Mutations in a minibinder against a bacterial MBL fold metallo-hydrolase

The target is a bacterial MBL fold metallo-hydrolase with the sequence: MLNGLRPTRGEPLPFADTIHMRSFTLANGFVVYAAPGAEGAAAPAQYLNHWHEAGFGTGFADAPLHIHADDAKWVERPVTTFSGRQTVDDDFELIPIPGHTPGATAFLWNGYLFTGDSIILDGDEWRAAVLGDSDRAAYIDSLELLKTVEFDVLVPWASSADGPWHSDAADRVARLDAIIERLRRGEDR

The starting minibinder has the sequence: MLTEKEKEEVMELIAEHVEIFREKHPGASDADVYIVGMDLSHSVKKPDPKKAIREKIEEVKKV

Backbone model:
């Protein structure tokens, strides 16, 4: 199921010690996400889902750091930017999913969908994270787009400390519809 | 651009707010608390992040 992923758990944030954030080293050598204190070895690239990952005592791999152009201005270190849906090396797809932040981007690789904070795990539940400056309408459109993406496993940045860090996606359309309905009702999760 | 000390001070203020939020909202899940804290982290984009968070702390005390 999780072939090709090696998780590195970050140090807890002071305000969120019951939530774990992780970075992942993929079998292709890429690192996905960054997390507090999660220093890494040399890698060909590190990809961030969104700008929050680059704060709060973040550890980084020794690698070029990639982020969507619309989040780049909040990252206080050199970045390589991307902006459109595209595939890197024929197998690592960048799928912009604006909403949580303007540059939020999912990554699809080997049946894993890395959603950052656009979908988090609250125990075994898939939840959104709508913030005060999030774009709710864009968030909903992005979740509708994700219903068209085939993937086997959800791998968010943040998950409950007492729950799994990944989730089987067999019922992905129903789970995404549930989030979309809550967001349309004005809920933030 | 915040110094490392200023970033630490911002994190402590966020944690203080979250503590009060939990007290005021005992039914909030750990994900709810995480979202509140992450939302406050956007205060780093404001001219005076610590003042912005201190004002939020006073607001949550009133609720």
């Amino acid at each position: 199921m999780l072939n090709g992923l090696r998780p590195t758990r970050g140090e807890p944030l002071p305000f969120a010690d019951t939530i774990h954030m992780r970075s992942f080293t993929l079998a292709n050598g890429f690192v996905v996400y960054a997390a507090p204190g999660a220093e890494g070895a040399a890698a060909p690239a590190q990809y961030l889902n969104h700008w929050h990952e680059a704060g709060f005592g973040t550890g980084f791999a020794d690698a070029p750091l990639h982020i969507h152009a619309d989040d780049a201005k909040w990252v206080e270190r050199p970045v390589t930017t991307f902006s459109g849906r595209q595939t890197v090396d024929d197998d690592f797809e960048l799928i912009p999913i604006p909403g949580h932040t303007p540059g939020a981007t999912a990554f699809l690789w080997n049946g894993y969908l890395f959603t950052g904070d656009s979908i988090i795990l609250d125990g075994d539940e898939w939840r959104a994270a709508v913030l005060g400056d999030s774009d709710r309408a864009a968030y909903i459109d992005s979740l509708e787009l994700l219903k068209t993406v085939e993937f086997d496993v959800l791998v968010p940045w943040a998950s409950s400390a007492d729950g799994p860090w990944h989730s089987d996606a067999a019922d992905r359309v129903a789970r995404l519809d549930a989030i979309i309905e809550r967001l349309r009702r004005g809920e933030d999760r | 651009m915040l110094t490392e000390k200023e970033k630490e001070e911002v994190m402590e203020l966020i944690a203080e707010h979250v503590e009060i939020f939990r007290e005021k909202h005992p039914g909030a899940s750990d994900a709810d608390v995480y979202i509140v804290g992450m939302d406050l982290s956007h205060s780093v984009k404001k001219p005076d992040p610590k003042k912005a968070i201190r004002e939020k702390i006073e607001e949550v005390k009133k609720v």

Every structure and outcome described here is computed, and none comes from a measurement.

1. Binder mutation Y34D on the target: probable impairment, and a large one. In the starting design, Y34 on helix 2 lies against target I19, D117 and A158 and hydrogen-bonds to D117. The mutant cannot be placed reliably on the target, so its contacts are unknown. Aspartate presumably fails to fill the ring's space and brings negative charge toward target D117. The starting design remains the parent, the best design so far and the basis of the next mutant.

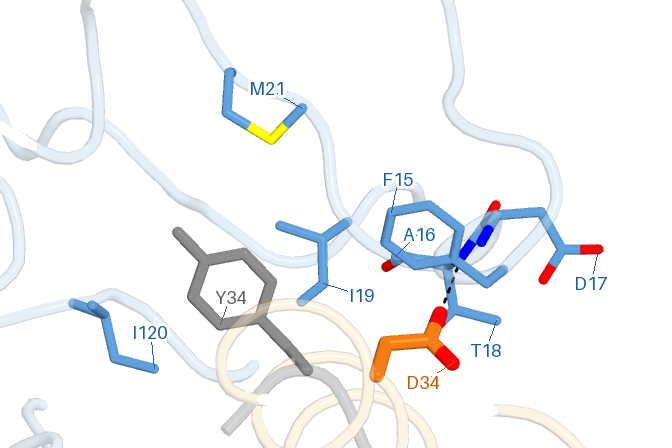
Y34D near target F15, I19, M21 and I120, with the old side chain gray, the new one orange and target residues blue. Dashes in these pictures mark polar contacts in a single prediction; the discussion ignores those that don't recur across predictions.

2. Applied to the parent, M38R is predicted to favor binding. The methionine on helix 2 touches target F15 and H52, whereas arginine keeps H52 and exchanges F15 for W157. A long side chain with a flat, positive tip suits aromatic neighbors, so a cation–π interaction with the tryptophan is a plausible source of the gain. M38R is carried forward.

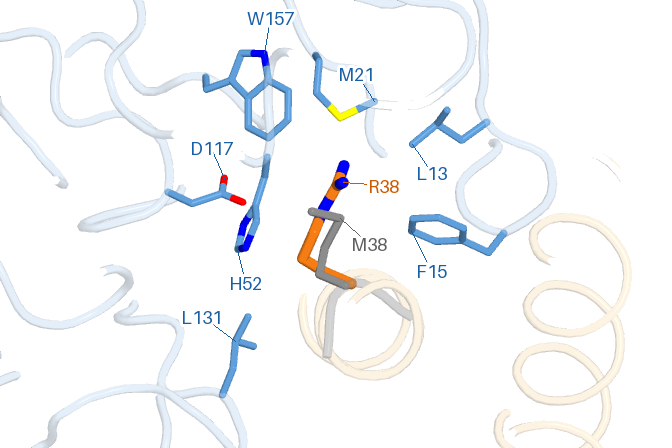
M38R among target F15, H52, D117 and W157.

3. Were the binder to take on H42S, the expected result would be an improvement in binding. H42, on helix 2, meets target W51, H52, L131 and D133, with hydrogen bonds to H52 and D133. Serine only grazes W51 and D133. These losses do not explain the gain, although the histidine may cost more in crowding or desolvation than its bonds repay. H42S joins M38R in the parent.

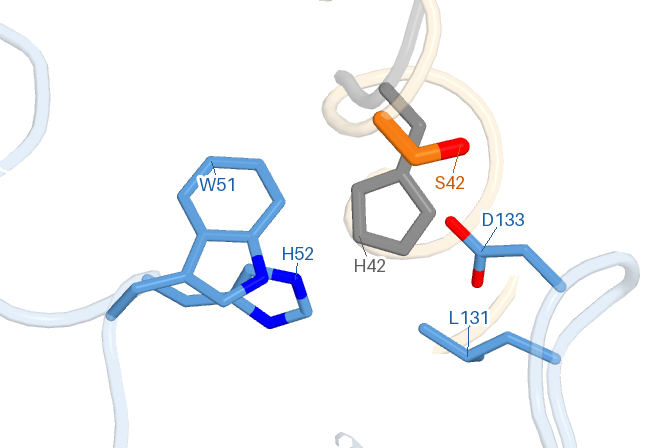
H42S beside target W51, H52, L131 and D133.

4. Relative to the parent, G37W makes the modelled interaction with the target weaker. The helix 2 glycine hardly reaches target F15, while tryptophan rests against L13, F15 and F56. Binder R38 and K45 gain salt bridges to target D117 and E76, respectively, but K45 loses its bridge to D133, and binder M11 and A15 part from target F56 and P14. The bulky ring seems to win its contacts by displacing its neighbors. The parent keeps glycine.

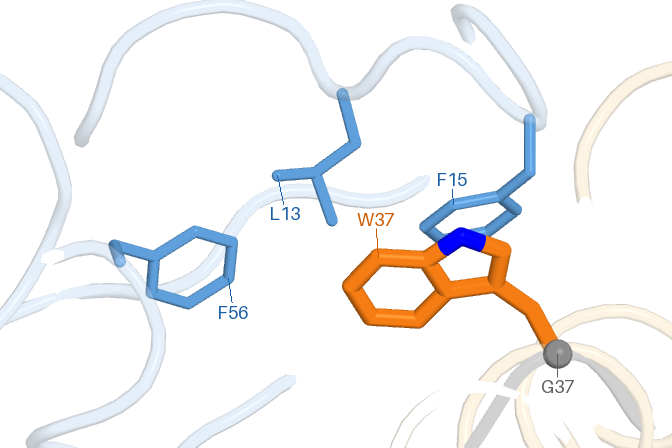
G37W with target L13, F15 and F56.

5. E8Q on the target: a probable wash. Binder E8, on helix 1, touches target F56, and the glutamine finds no lasting partner. Neither that contact nor the negative charge appears to matter much, and the mutation is not retained.

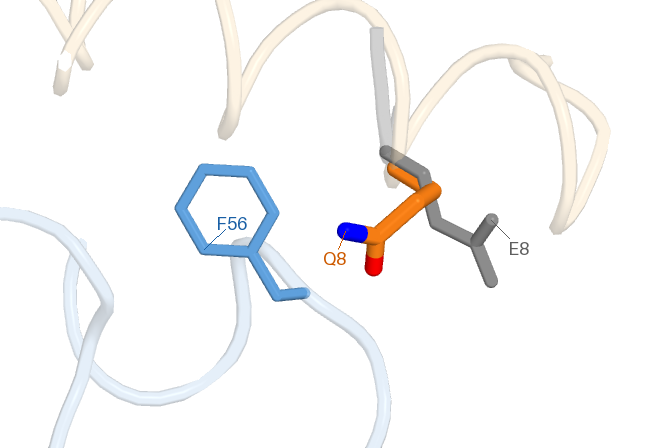
E8Q near target F56.

6. Applied to the parent, M11D is computed to disfavor binding. M11 extends from helix 1 into a nonpolar patch of target L13, P14, F15 and F56. Aspartate merely brushes F56, and binder A15 also loses target P14. A short, charged side chain is probably a poor cover for this surface, since it reaches less far and is costly to strip of water. Methionine stays.

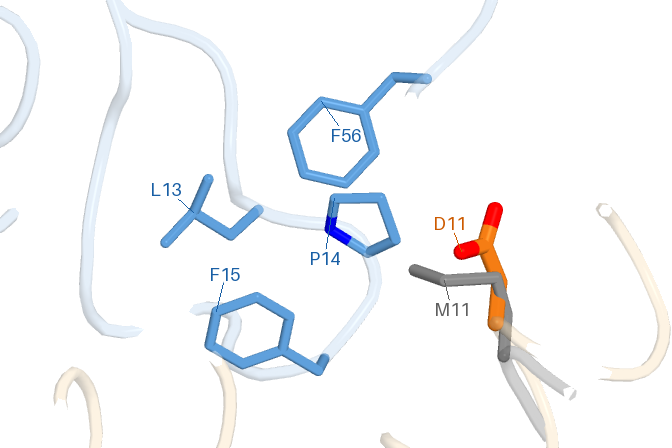
M11D facing target L13, P14, F15 and F56.

7. Were the binder to take on D30N, the predicted result would be weaker binding. D30, early in helix 2, hydrogen-bonds to target T18 and touches I19. Asparagine preserves both interactions and adds packing against T18, so the contacts leave the decline unexplained. One possibility is that the charged carboxylate makes the better hydrogen bond. The parent is unchanged.

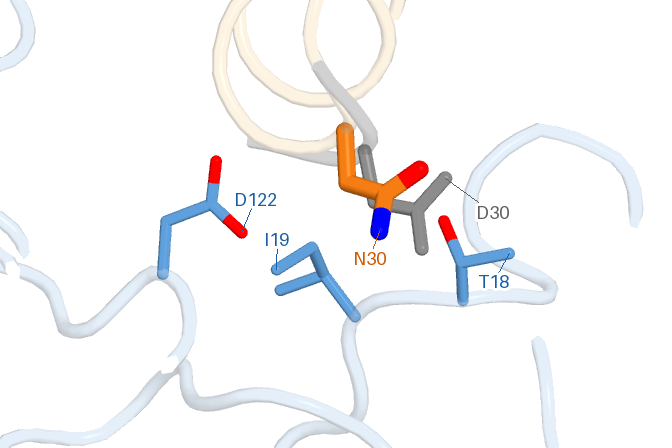
D30N beside target T18, I19 and D122.

8. Relative to the parent, D39F makes the predicted interaction much weaker. D39, on helix 2, leans on target L131 and hydrogen-bonds to the backbone of G132. Phenylalanine touches both residues but has no polar group to make that bond. The added nonpolar surface apparently cannot replace it, and the mutant is set aside.

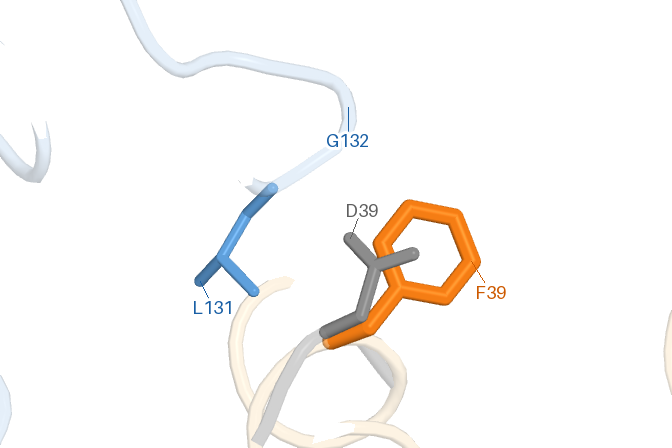
D39F with target L131 and G132.

9. S41P on the target: probable severe impairment. Binder S41 makes only glancing contact with target F15, whereas proline meets W51 and H52. Among other shifts, binder A15 loses target P14 and binder Y34 loses target F15. Proline lacks the amide hydrogen that a helix uses for backbone bonding, so distortion of helix 2 may outweigh the new contacts. The mutation is dropped.

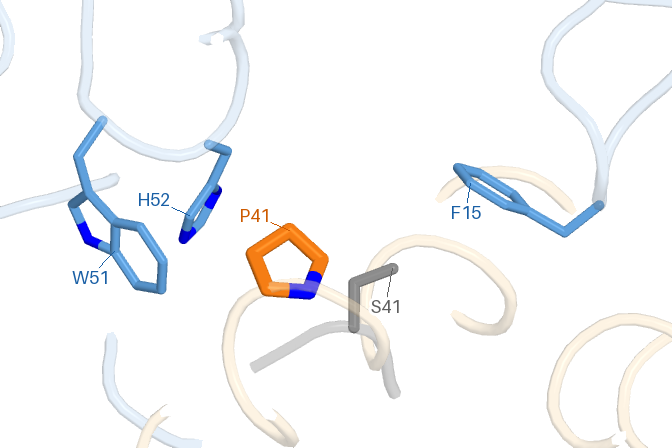
S41P among target F15, W51 and H52.

10. Applied to the parent, A15P is expected to disfavor binding strongly. The helix 1 alanine sits against target P14, which the new proline scarcely reaches. A turn away, binder M11 loses target P14 and F56. This spread of the damage suggests a bent or shifted helix, and the parent keeps alanine.

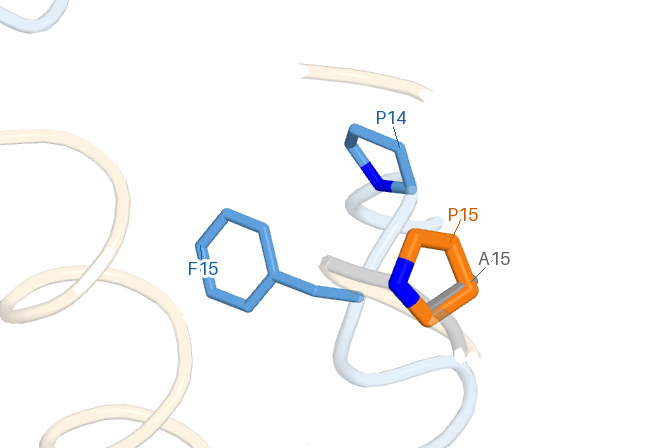
A15P next to target P14 and F15.

11. Were the binder to take on Y34W, the result would be a large loss of predicted binding. In the current parent, Y34 nestles among target F15, I19, M21, D117 and A158. Tryptophan keeps most of these neighbors and adds A16 and W157, but gives up F15 and the hydrogen bond to D117. Binder D39 also loses its bond to target G132. Taken with Y34D, this suggests that the pocket needs tyrosine's particular combination of ring size and hydroxyl. Tyrosine stays.

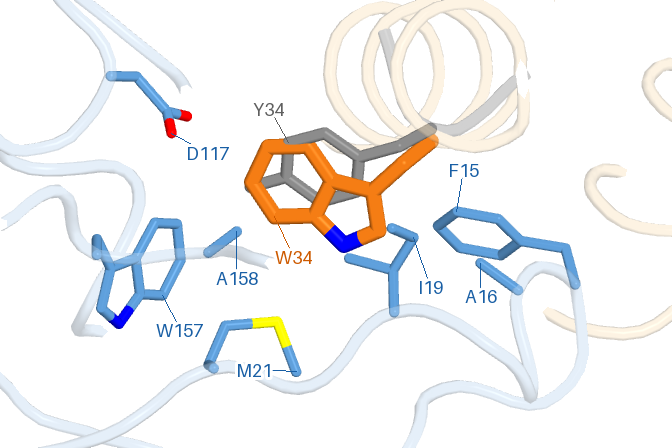
Y34W surrounded by target F15, A16, I19, M21, D117, W157 and A158.

12. Relative to the parent, D39Y makes the computed interaction far weaker. Like phenylalanine, tyrosine lies along target L131 and G132 without reproducing the aspartate's backbone hydrogen bond. Binder Y34 also loses target F15. The new hydroxyl probably sits too far out to stand in for the carboxylate, and the mutant is discarded.

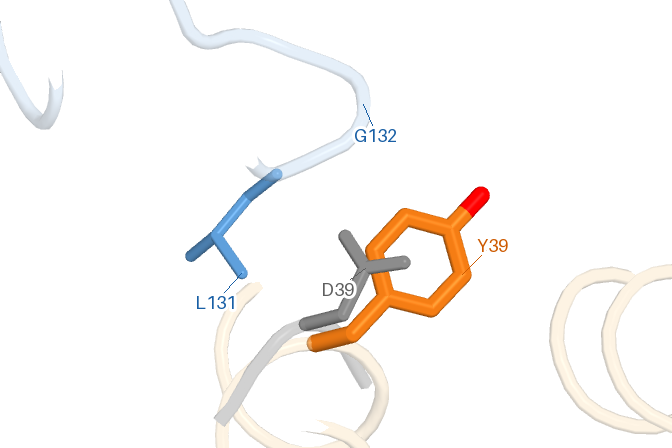
D39Y with target L131 and G132.

13. D39L on the target: probable impairment, again large. Leucine maintains the aspartate's contact with target L131 but not its bond to G132. Because this smaller, aliphatic residue also fares badly, the missing hydrogen bond or charge is a likelier common cause at binder position 39 than aromatic bulk. Aspartate is retained.

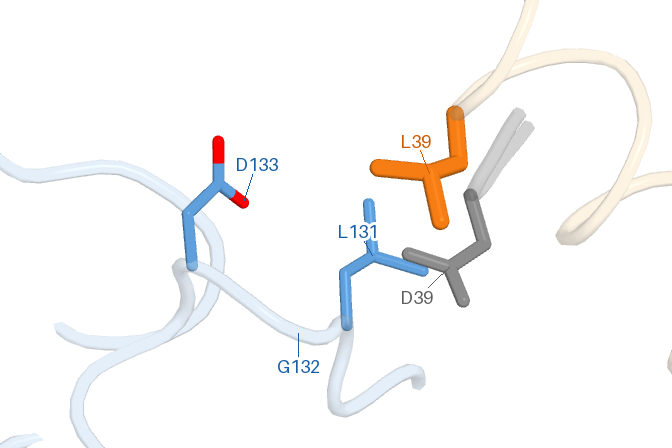
D39L near target L131, G132 and D133.

14. Applied to the parent, S41Y+A52I is predicted to favor binding. Where the helix 2 serine only skims target F15, tyrosine settles against W51, H52 and F56. Binder V10 and V44 also gain contact with target F56, and binder R22 forms a salt bridge with target D17. Binder position 52, on helix 3, has no persistent target contact as either alanine or isoleucine. Tyrosine is the likelier contributor, since it can join the aromatic cluster without proline's backbone penalty, but neither mutation is tested alone. Both are carried forward.

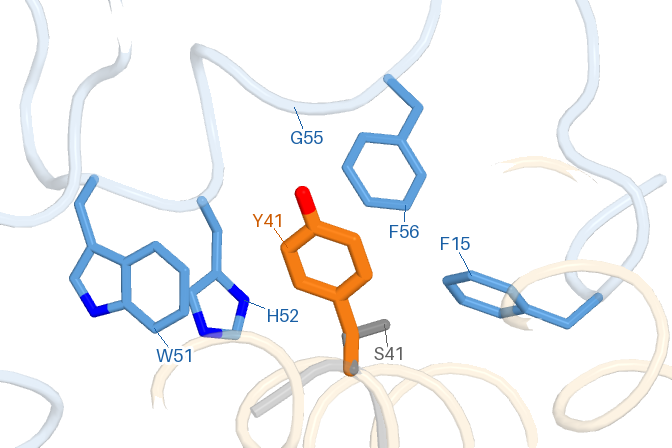
S41Y among target F15, W51, H52, G55 and F56.

15. Were the binder to take on R38H+Y41Q, the expected result would be a large loss of binding. Histidine keeps the arginine's contact with target W157 but not with H52. Glutamine keeps the tyrosine's contact with target F56 but not with W51 or H52. Binder Y34 also loses target M21. The retreat of both shorter side chains from target H52 may account for the decline, though their shares cannot be separated. The parent stands.

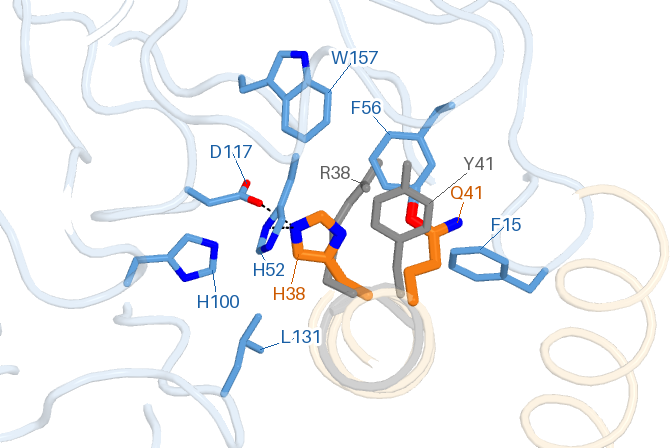
R38H+Y41Q with target F15, H52, F56, D117 and W157.

The best design overall is mutant 14, which carries M38R+S41Y+H42S+A52I. It is predicted to bind far better than the starting design, and its interface is modelled with confidence.

Its sequence is: MLTEKEKEEVMELIAEHVEIFREKHPGASDADVYIVGRDLYSSVKKPDPKKIIREKIEEVKKV

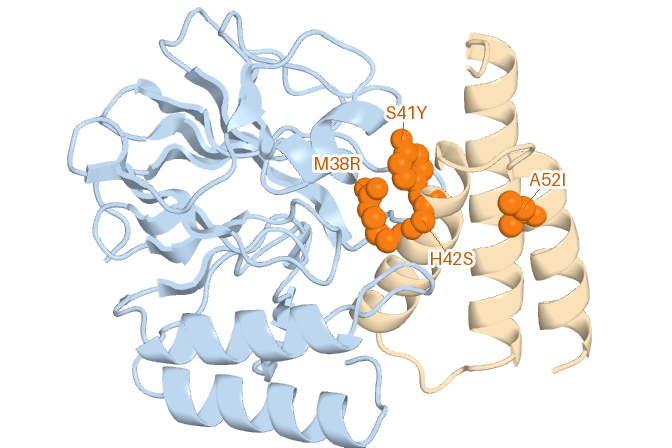
The whole final complex, with the target pale blue, the binder pale orange and side chains that differ from the start as orange spheres.

The predictions favor a binder whose helix 2 combines precise polar contacts with aromatic packing. Binder position 34 does best as a tyrosine hydrogen-bonded to target D117, position 39 as an aspartate bonded to the backbone of target G132, and position 30 as an aspartate at target T18. Arginine at binder position 38 spans target H52 and W157, and a small serine is preferred to histidine at 42. Tyrosine at 41, favored in combination with isoleucine at 52, engages target W51, H52 and F56. Helix 1 supplies nonpolar cover, notably binder M11, for target P14, F15 and F56, while position 8 tolerates either glutamate or glutamine.

The predictions argue against proline at binder helix positions 15 and 41, tryptophan at 34 or 37, aspartate at 11 or 34, aromatic or aliphatic replacements at 39, and the pairing of histidine at 38 with glutamine at 41. Added contact alone is a poor guide on this target, because a side chain that touches more of the surface can still lower predicted binding when a hydrogen bond or a neighbor's packing is lost.